A minibinder against a Fic family protein from Persicobacter

The binder covered a largely helical surface of a Fic family protein from Persicobacter, where nonpolar side chains lay among charged and polar ones. It had 78 residues and made contact mainly through its first two helices. All structures, and every verdict on whether an edit helped, harmed or spared binding, came from computation, not measurement.

Target sequence: MRKFTYLSKASLLEIQATSINRFGGLHGIKSPEHEGLIDSVLSHIQNDDYYPDLVSKSTFLYWSLIKNHCFQDGNKRVALASVISFWFGNGVDPDRISDFVRDQGANLTENIAGGKVEREELYQIIAKVLDEPSAMQ

Starting binder, the first running best: MRSLASALRLIAKAAEAAFRAWDGEPSNGDDNAILILVGEDDDFLRRAIRKAKREGADDPDNQLAIRILEQILERRRR

Folding the sequences together gives this model.
């Protein structure tokens, strides 16, 4: 049975604070409503019925952090750093992580934010990075 | 198969270009590694320290990785 290690809200807040301390901006989550969106994302990816594998979990996490804009500042950096942290914590090959960040990284994050990349396209990109068989057999 | 220090250096170096693209600010690899690692839980960080020590406690790259990991754990104890 495959088990995953998940980011917590505390993890996301630590990532955001680290990013703000380094790059500037305002700490914290925009509002209680945005905090609810973070709680929802982190809860949803743990539901294996809807998100059965690392590809589906990563797609929803990354997509939602970009689109929901829950932090005061640093949302793009938080989204990218969070998906990297999620993969690294789950044993994804560092060469694959590095290739993704180098080849896609900022451009992919920008294109998702700008509506140029659809969620299904993101799914296909992440599937190639992770090269992971379906959890269904 | 990469050592822990090599994996962190590789990912942090790749992340440099992405994080700079949004502000144009220079950054260093240690800060990028911290940004990636602060998302990991304490059990992961402790396992990573043990792995880096097993891979060569006297290697400067492993010493740097251990220092970063211990810094994150120390901050969490406050």

With alanine in place of Gly39, the binder's predicted affinity fell. The glycine backbone, in the second helix, had hydrogen-bonded to the target's Ser11. The mutant could not be placed with confidence, so any crowding by the added methyl group remained conjecture.

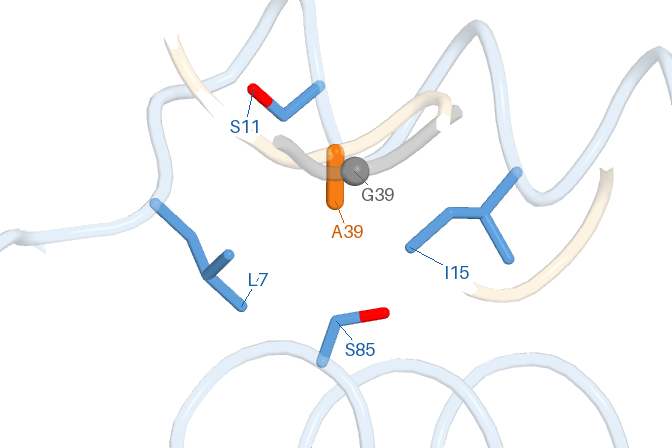
Alanine replaces Gly39 near the target's Ser11, Ile15 and Ser85, with the old residue gray, the new orange and the target blue. Each close-up shows one of several predicted models, with close polar atoms joined by dashes; the text follows the consensus of the predictions, so the two can differ.

Engineered into the first helix, phenylalanine in place of Ala15, methionine in place of Trp22 and threonine in place of Asp23 greatly tightened predicted binding. Where alanine had only grazed the target's Val101, the ring met Leu80, Ile84 and Val101, plausibly filling a nonpolar hollow. Methionine kept most of tryptophan's packing but lost its hydrogen bond to the target's Glu110. Threonine gave up a salt bridge to the target's Arg77 while resting against it and Phe23. The three edits shared the credit and entered the running best.

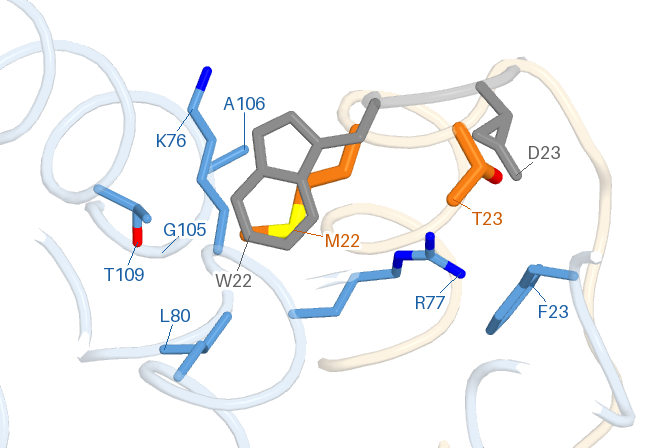
Methionine and threonine replace Trp22 and Asp23 beside the target's Phe23, Arg77 and Leu80.

Our calculations indicated that glutamine in place of Ala18 disfavored complex formation. This first-helix alanine had scarcely reached the target, whereas glutamine hydrogen-bonded to the backbone of the target's Val101 and Ala106. However, the binder's Met22 lost the target's Thr109. The new bonds may not have repaid the cost of stripping water from an amide.

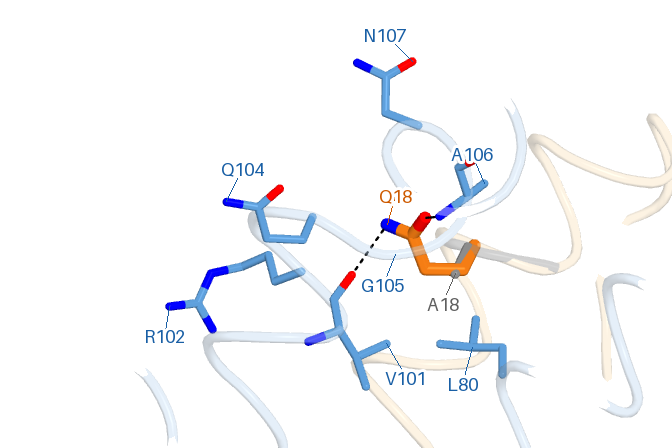
Glutamine replaces Ala18 near the target's Val101, Gly105 and Ala106.

The mutant with leucine in place of Arg2 and isoleucine in place of Leu37 was predicted to bind far more loosely. Near the binder's amino terminus, arginine had formed a salt bridge with the target's Asp95, which leucine could not supply. Leu37 had only brushed the target's Phe88. No reliable arrangement emerged to separate the two effects.

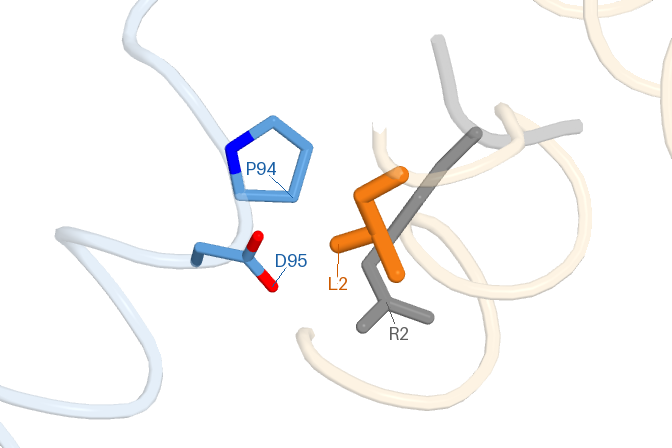
Leucine replaces Arg2 near the target's Pro94 and Asp95.

Threonine in place of Glu40, with glutamate in place of Arg75, sharply lowered computed affinity. From the loop after the second helix, Glu40 had hydrogen-bonded to the target's Ser85 and Gly89 backbone; the shorter threonine hardly reached either. The binder's Gly39 also lost its hydrogen bond, and position 75 lost a faint contact with the target's Thr18. Loosening around the loop was a plausible cause.

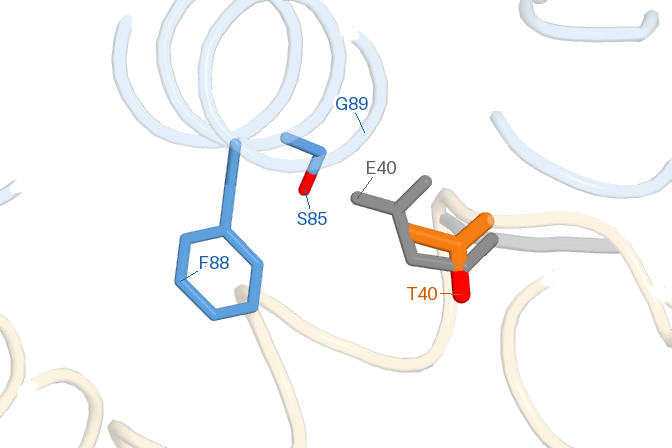
Threonine replaces Glu40 beside the target's Ser85, Phe88 and Gly89.

Isoleucine in place of Phe15, leucine in place of Met22 and tryptophan in place of Glu25 greatly weakened modelled binding. The first two positions had covered the patch around the target's Leu80, and Glu25, in a loop, had touched the target's Phe23. Branched side chains may have fitted that patch poorly, but the complex was too uncertain to tell.

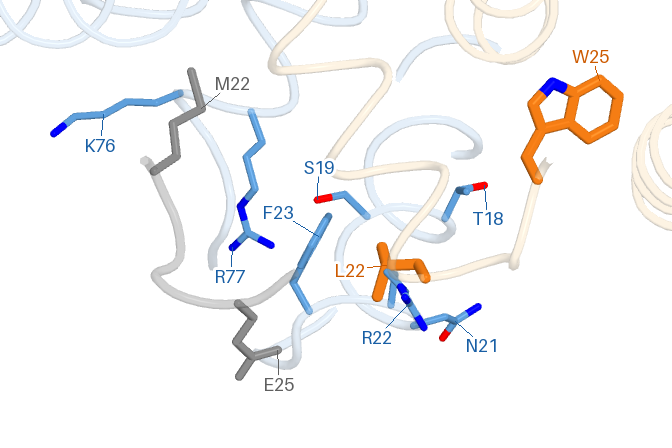
Leucine and tryptophan replace Met22 and Glu25, overlaid on the earlier pose near the target's Arg22, Phe23 and Arg77.

When the binder carried valine in place of Ile11 and tyrosine in place of Arg76, its expected affinity dropped steeply. Ile11 had nestled against the target's Phe88, Pro94 and Ile97, while Arg76, in the fourth helix, had paired with the target's Glu14. Shortening one side chain and neutralizing the other could each have mattered; the mutant found no dependable position.

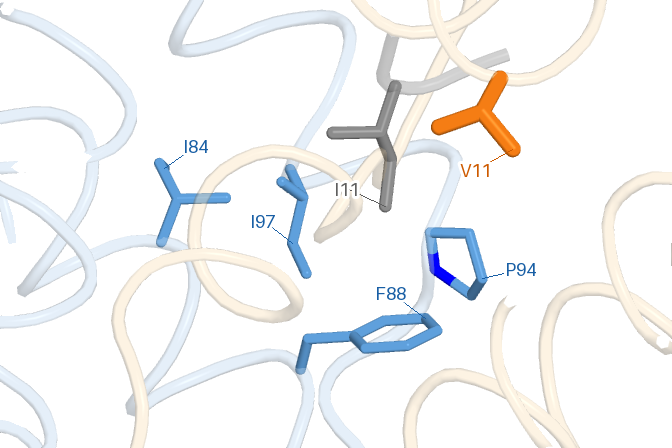
Valine replaces Ile11, overlaid on the earlier pose near the target's Phe88, Pro94 and Ile97.

Built into the running best, methionine in place of Leu10, aspartate in place of Glu25 and phenylalanine in place of Asn28 loosened predicted binding severely. Leu10 had lain against the target's Pro94, Asp95 and Ser98, and the two loop residues had touched the target's Phe23 and, lightly, Arg22. Without a trustworthy complex, the loss went unexplained.

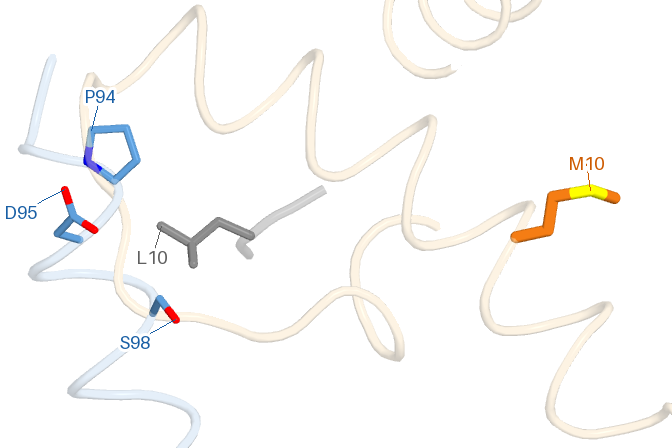
Methionine replaces Leu10, overlaid on the earlier pose near the target's Pro94, Asp95 and Ser98.

The calculations suggested that asparagine in place of Asp31, isoleucine in place of Val38 and leucine in place of Phe44 strongly disfavored association. The original residues had, respectively, formed a salt bridge with the target's Arg22, leaned on its Glu14 and Ile15, and covered its Phe88 and Gly89. Conservative as they looked, the edits removed a charge and reshaped two packing groups. No convincing placement was found.

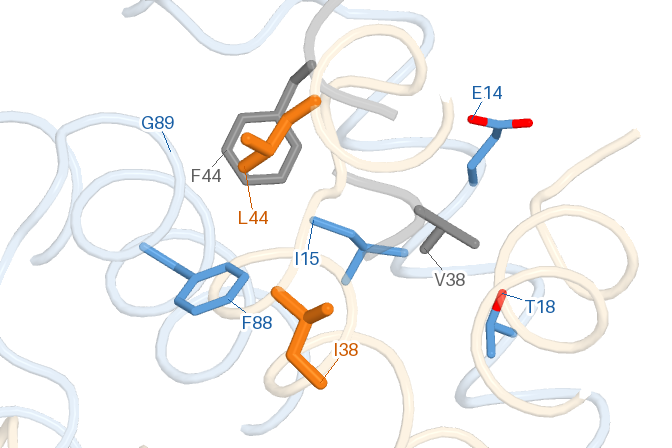
Isoleucine and leucine replace Val38 and Phe44, overlaid on the earlier pose near the target's Glu14, Ile15 and Phe88.

A mutant with aspartate in place of Ala14 and arginine in place of Met22 was computed to be a much looser binder. Alanine had sat against the target's Ser98 and Val101, and methionine between its Arg77 and Leu80. The binding arrangement was unresolved, but burying an acid and bringing like charges together were both plausible penalties.

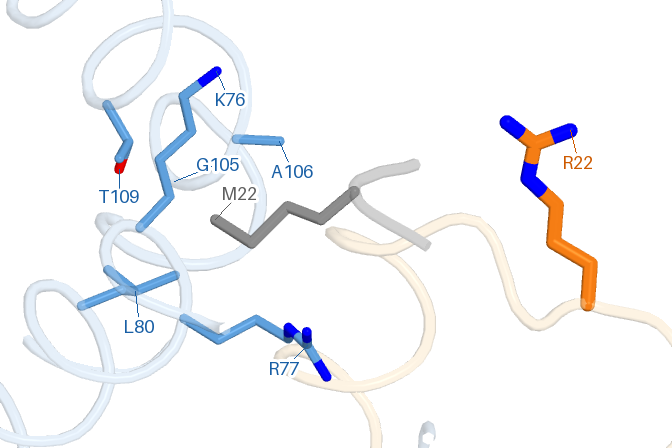
Arginine replaces Met22, overlaid on the earlier pose near the target's Lys76, Arg77 and Leu80.

Asparagine in place of Asp31, this time with glutamate in place of Asp41, greatly lowered predicted affinity. Asparagine still touched the target's Arg22 but could not form the salt bridge, while position 41 lost only a glancing contact with the target's Thr5. The missing charge seemed the likelier cause, though it was not isolated.

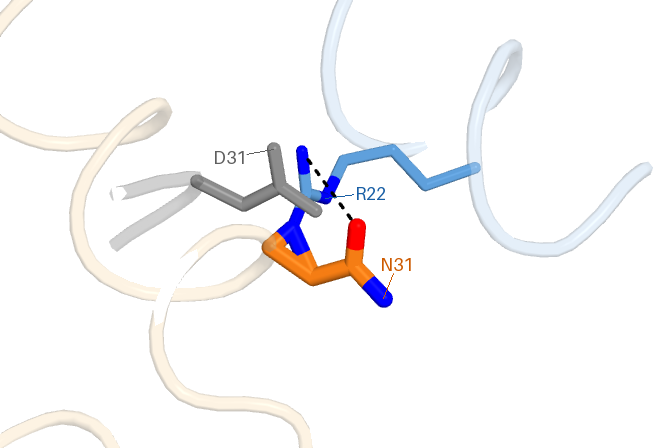
Asparagine replaces Asp31 beside the target's Arg22.

Tyrosine in place of Phe44, in the binder's third helix, strengthened modelled binding. Phenylalanine had covered the target's Phe88 and Gly89, yet tyrosine made no persistent contact. Elsewhere, the binder's Leu4 and Ala7 took over from Leu8 against Phe88, and its Asp31 reached the target's Thr18, while some packing on the target's Phe23 disappeared. The benefit was perhaps indirect, through a small resettling of the helices. This mutant became the running best.

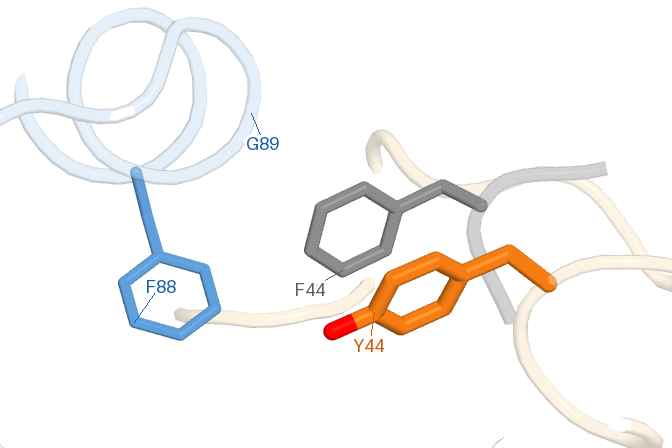
Tyrosine replaces Phe44 near the target's Phe88 and Gly89.

With glutamate in place of Asp31, the binder's expected affinity fell a long way. Aspartate had rested on the target's Thr18, which glutamate barely met. Because the charge was unchanged, this second-helix position appeared sensitive to side-chain length.

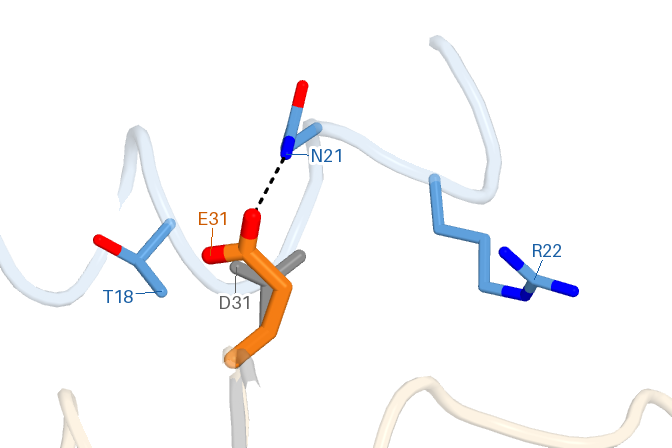
Glutamate replaces Asp31 near the target's Thr18, Asn21 and Arg22.

Introduced into the second helix, leucine in place of Ile34 greatly loosened predicted binding. Both isomers touched the target's Thr18. The binder's Asp31, however, traded Thr18 for a salt bridge with Arg22, its Leu35 left the target's Ala81, and its Gly39 lost a backbone hydrogen bond to the target's Ser85. Moving the branch point may have unseated the helix.

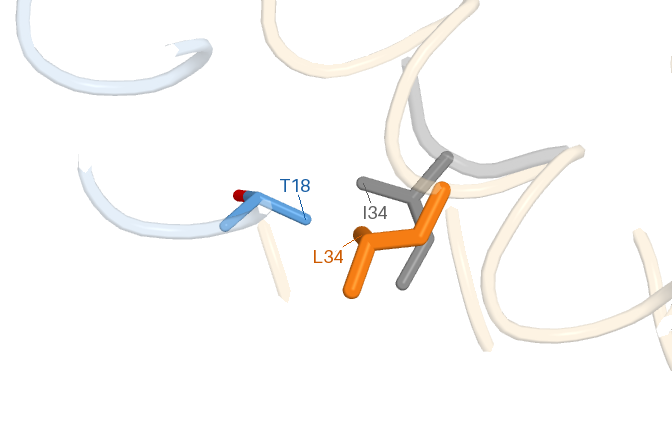
Leucine replaces Ile34 beside the target's Thr18.

Our calculations indicated that methionine in place of Arg2 and leucine in place of Phe15 heavily disfavored the complex. The binder shifted, and neither new residue held a lasting contact. Gone were the salt bridge to the target's Asp95 and the ring's packing on its Ala81, Ile84 and Val101. Leucine may have been too small for that patch, although the edits could not be judged separately.

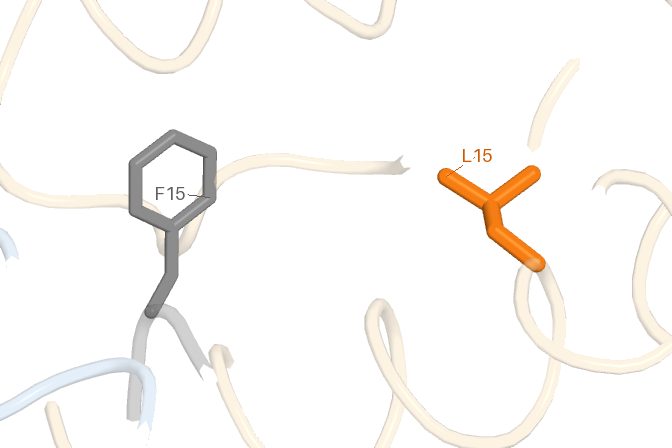
Leucine replaces Phe15, with the old binder overlaid on the new pose and no target residue near enough to draw.

The mutant with alanine in place of Gly39 and phenylalanine in place of Glu40 was predicted to bind more tightly, and became the running best. Position 39 switched its backbone hydrogen bond from the target's Ser85 to Ser11 and gained packing on Ile15. Glu40 by then only skimmed the target, whereas the ring lay across its Ser85, Phe88 and Gly89. Alanine alone had fared worse in the starting binder, so its value apparently depended on context; phenylalanine was never tested alone.

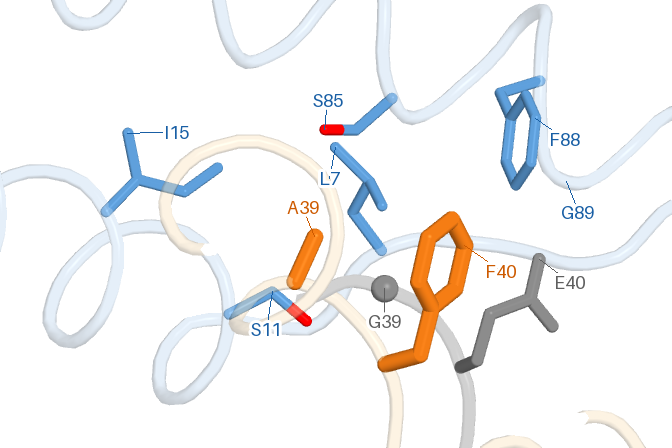
Alanine and phenylalanine replace Gly39 and Glu40 near the target's Ser11, Ile15, Ser85 and Phe88.

Glutamine in place of Arg2, proline in place of Ala18 and phenylalanine in place of Tyr44 left computed affinity about unchanged. Glutamine kept the target's Pro94 but lost the Asp95 salt bridge, proline gained packing on the target's Val101 and Gly105, and either ring at position 44 touched its Gly89. Gains and losses may have cancelled, and the edits were not kept.

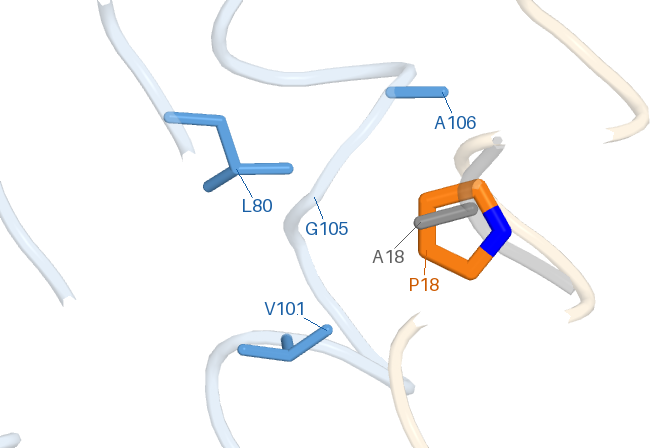
Proline replaces Ala18 near the target's Val101, Gly105 and Ala106.

The best design overall carried Phe15, Met22, Thr23, Ala39, Phe40 and Tyr44. It was predicted to bind far better than the starting binder, with a confidently modelled interface.

Final sequence: MRSLASALRLIAKAFEAAFRAMTGEPSNGDDNAILILVAFDDDYLRRAIRKAKREGADDPDNQLAIRILEQILERRRR

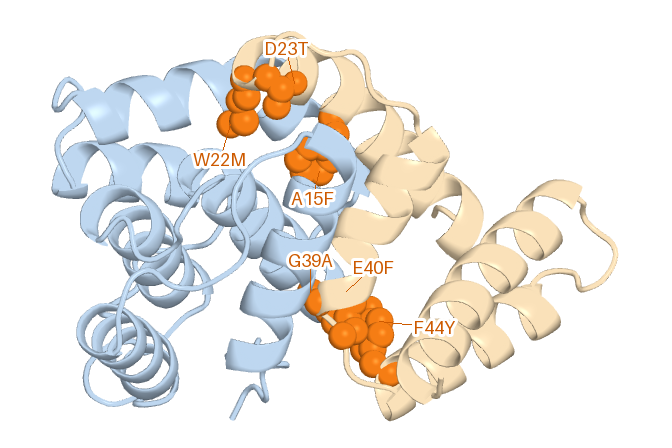
The final complex shows the target in pale blue, the binder in pale orange and the changed side chains as orange spheres.

The predictions favored broad nonpolar coverage of this target. On the binder's first helix, that meant Ile11 against the target's Phe88 and Ile97, a small Ala14, an aromatic ring at 15 against the target's Leu80, Ile84 and Val101, and flexible methionine at 22 beside Thr23. On the second, it meant branched Ile34, Leu35 and Val38 along the target's Glu14 to Ser19. Beyond them, the favored residues were Ala39 paired with an aromatic ring at 40, over the target's Phe88, and tyrosine at 44.

Among polar contacts, the predictions favored a short acid at binder position 31 near the target's Arg22, and retained Arg76 opposite the target's Glu14. The binder's Arg2 salt bridge appeared dispensable in one combination. The clearest things to avoid were glutamine at 18, glutamate at 31 and leucine at 34, each unfavorable alone. Charges at 14 and 22, and aliphatic replacements for Phe15, were also disfavored, though only in company with other edits.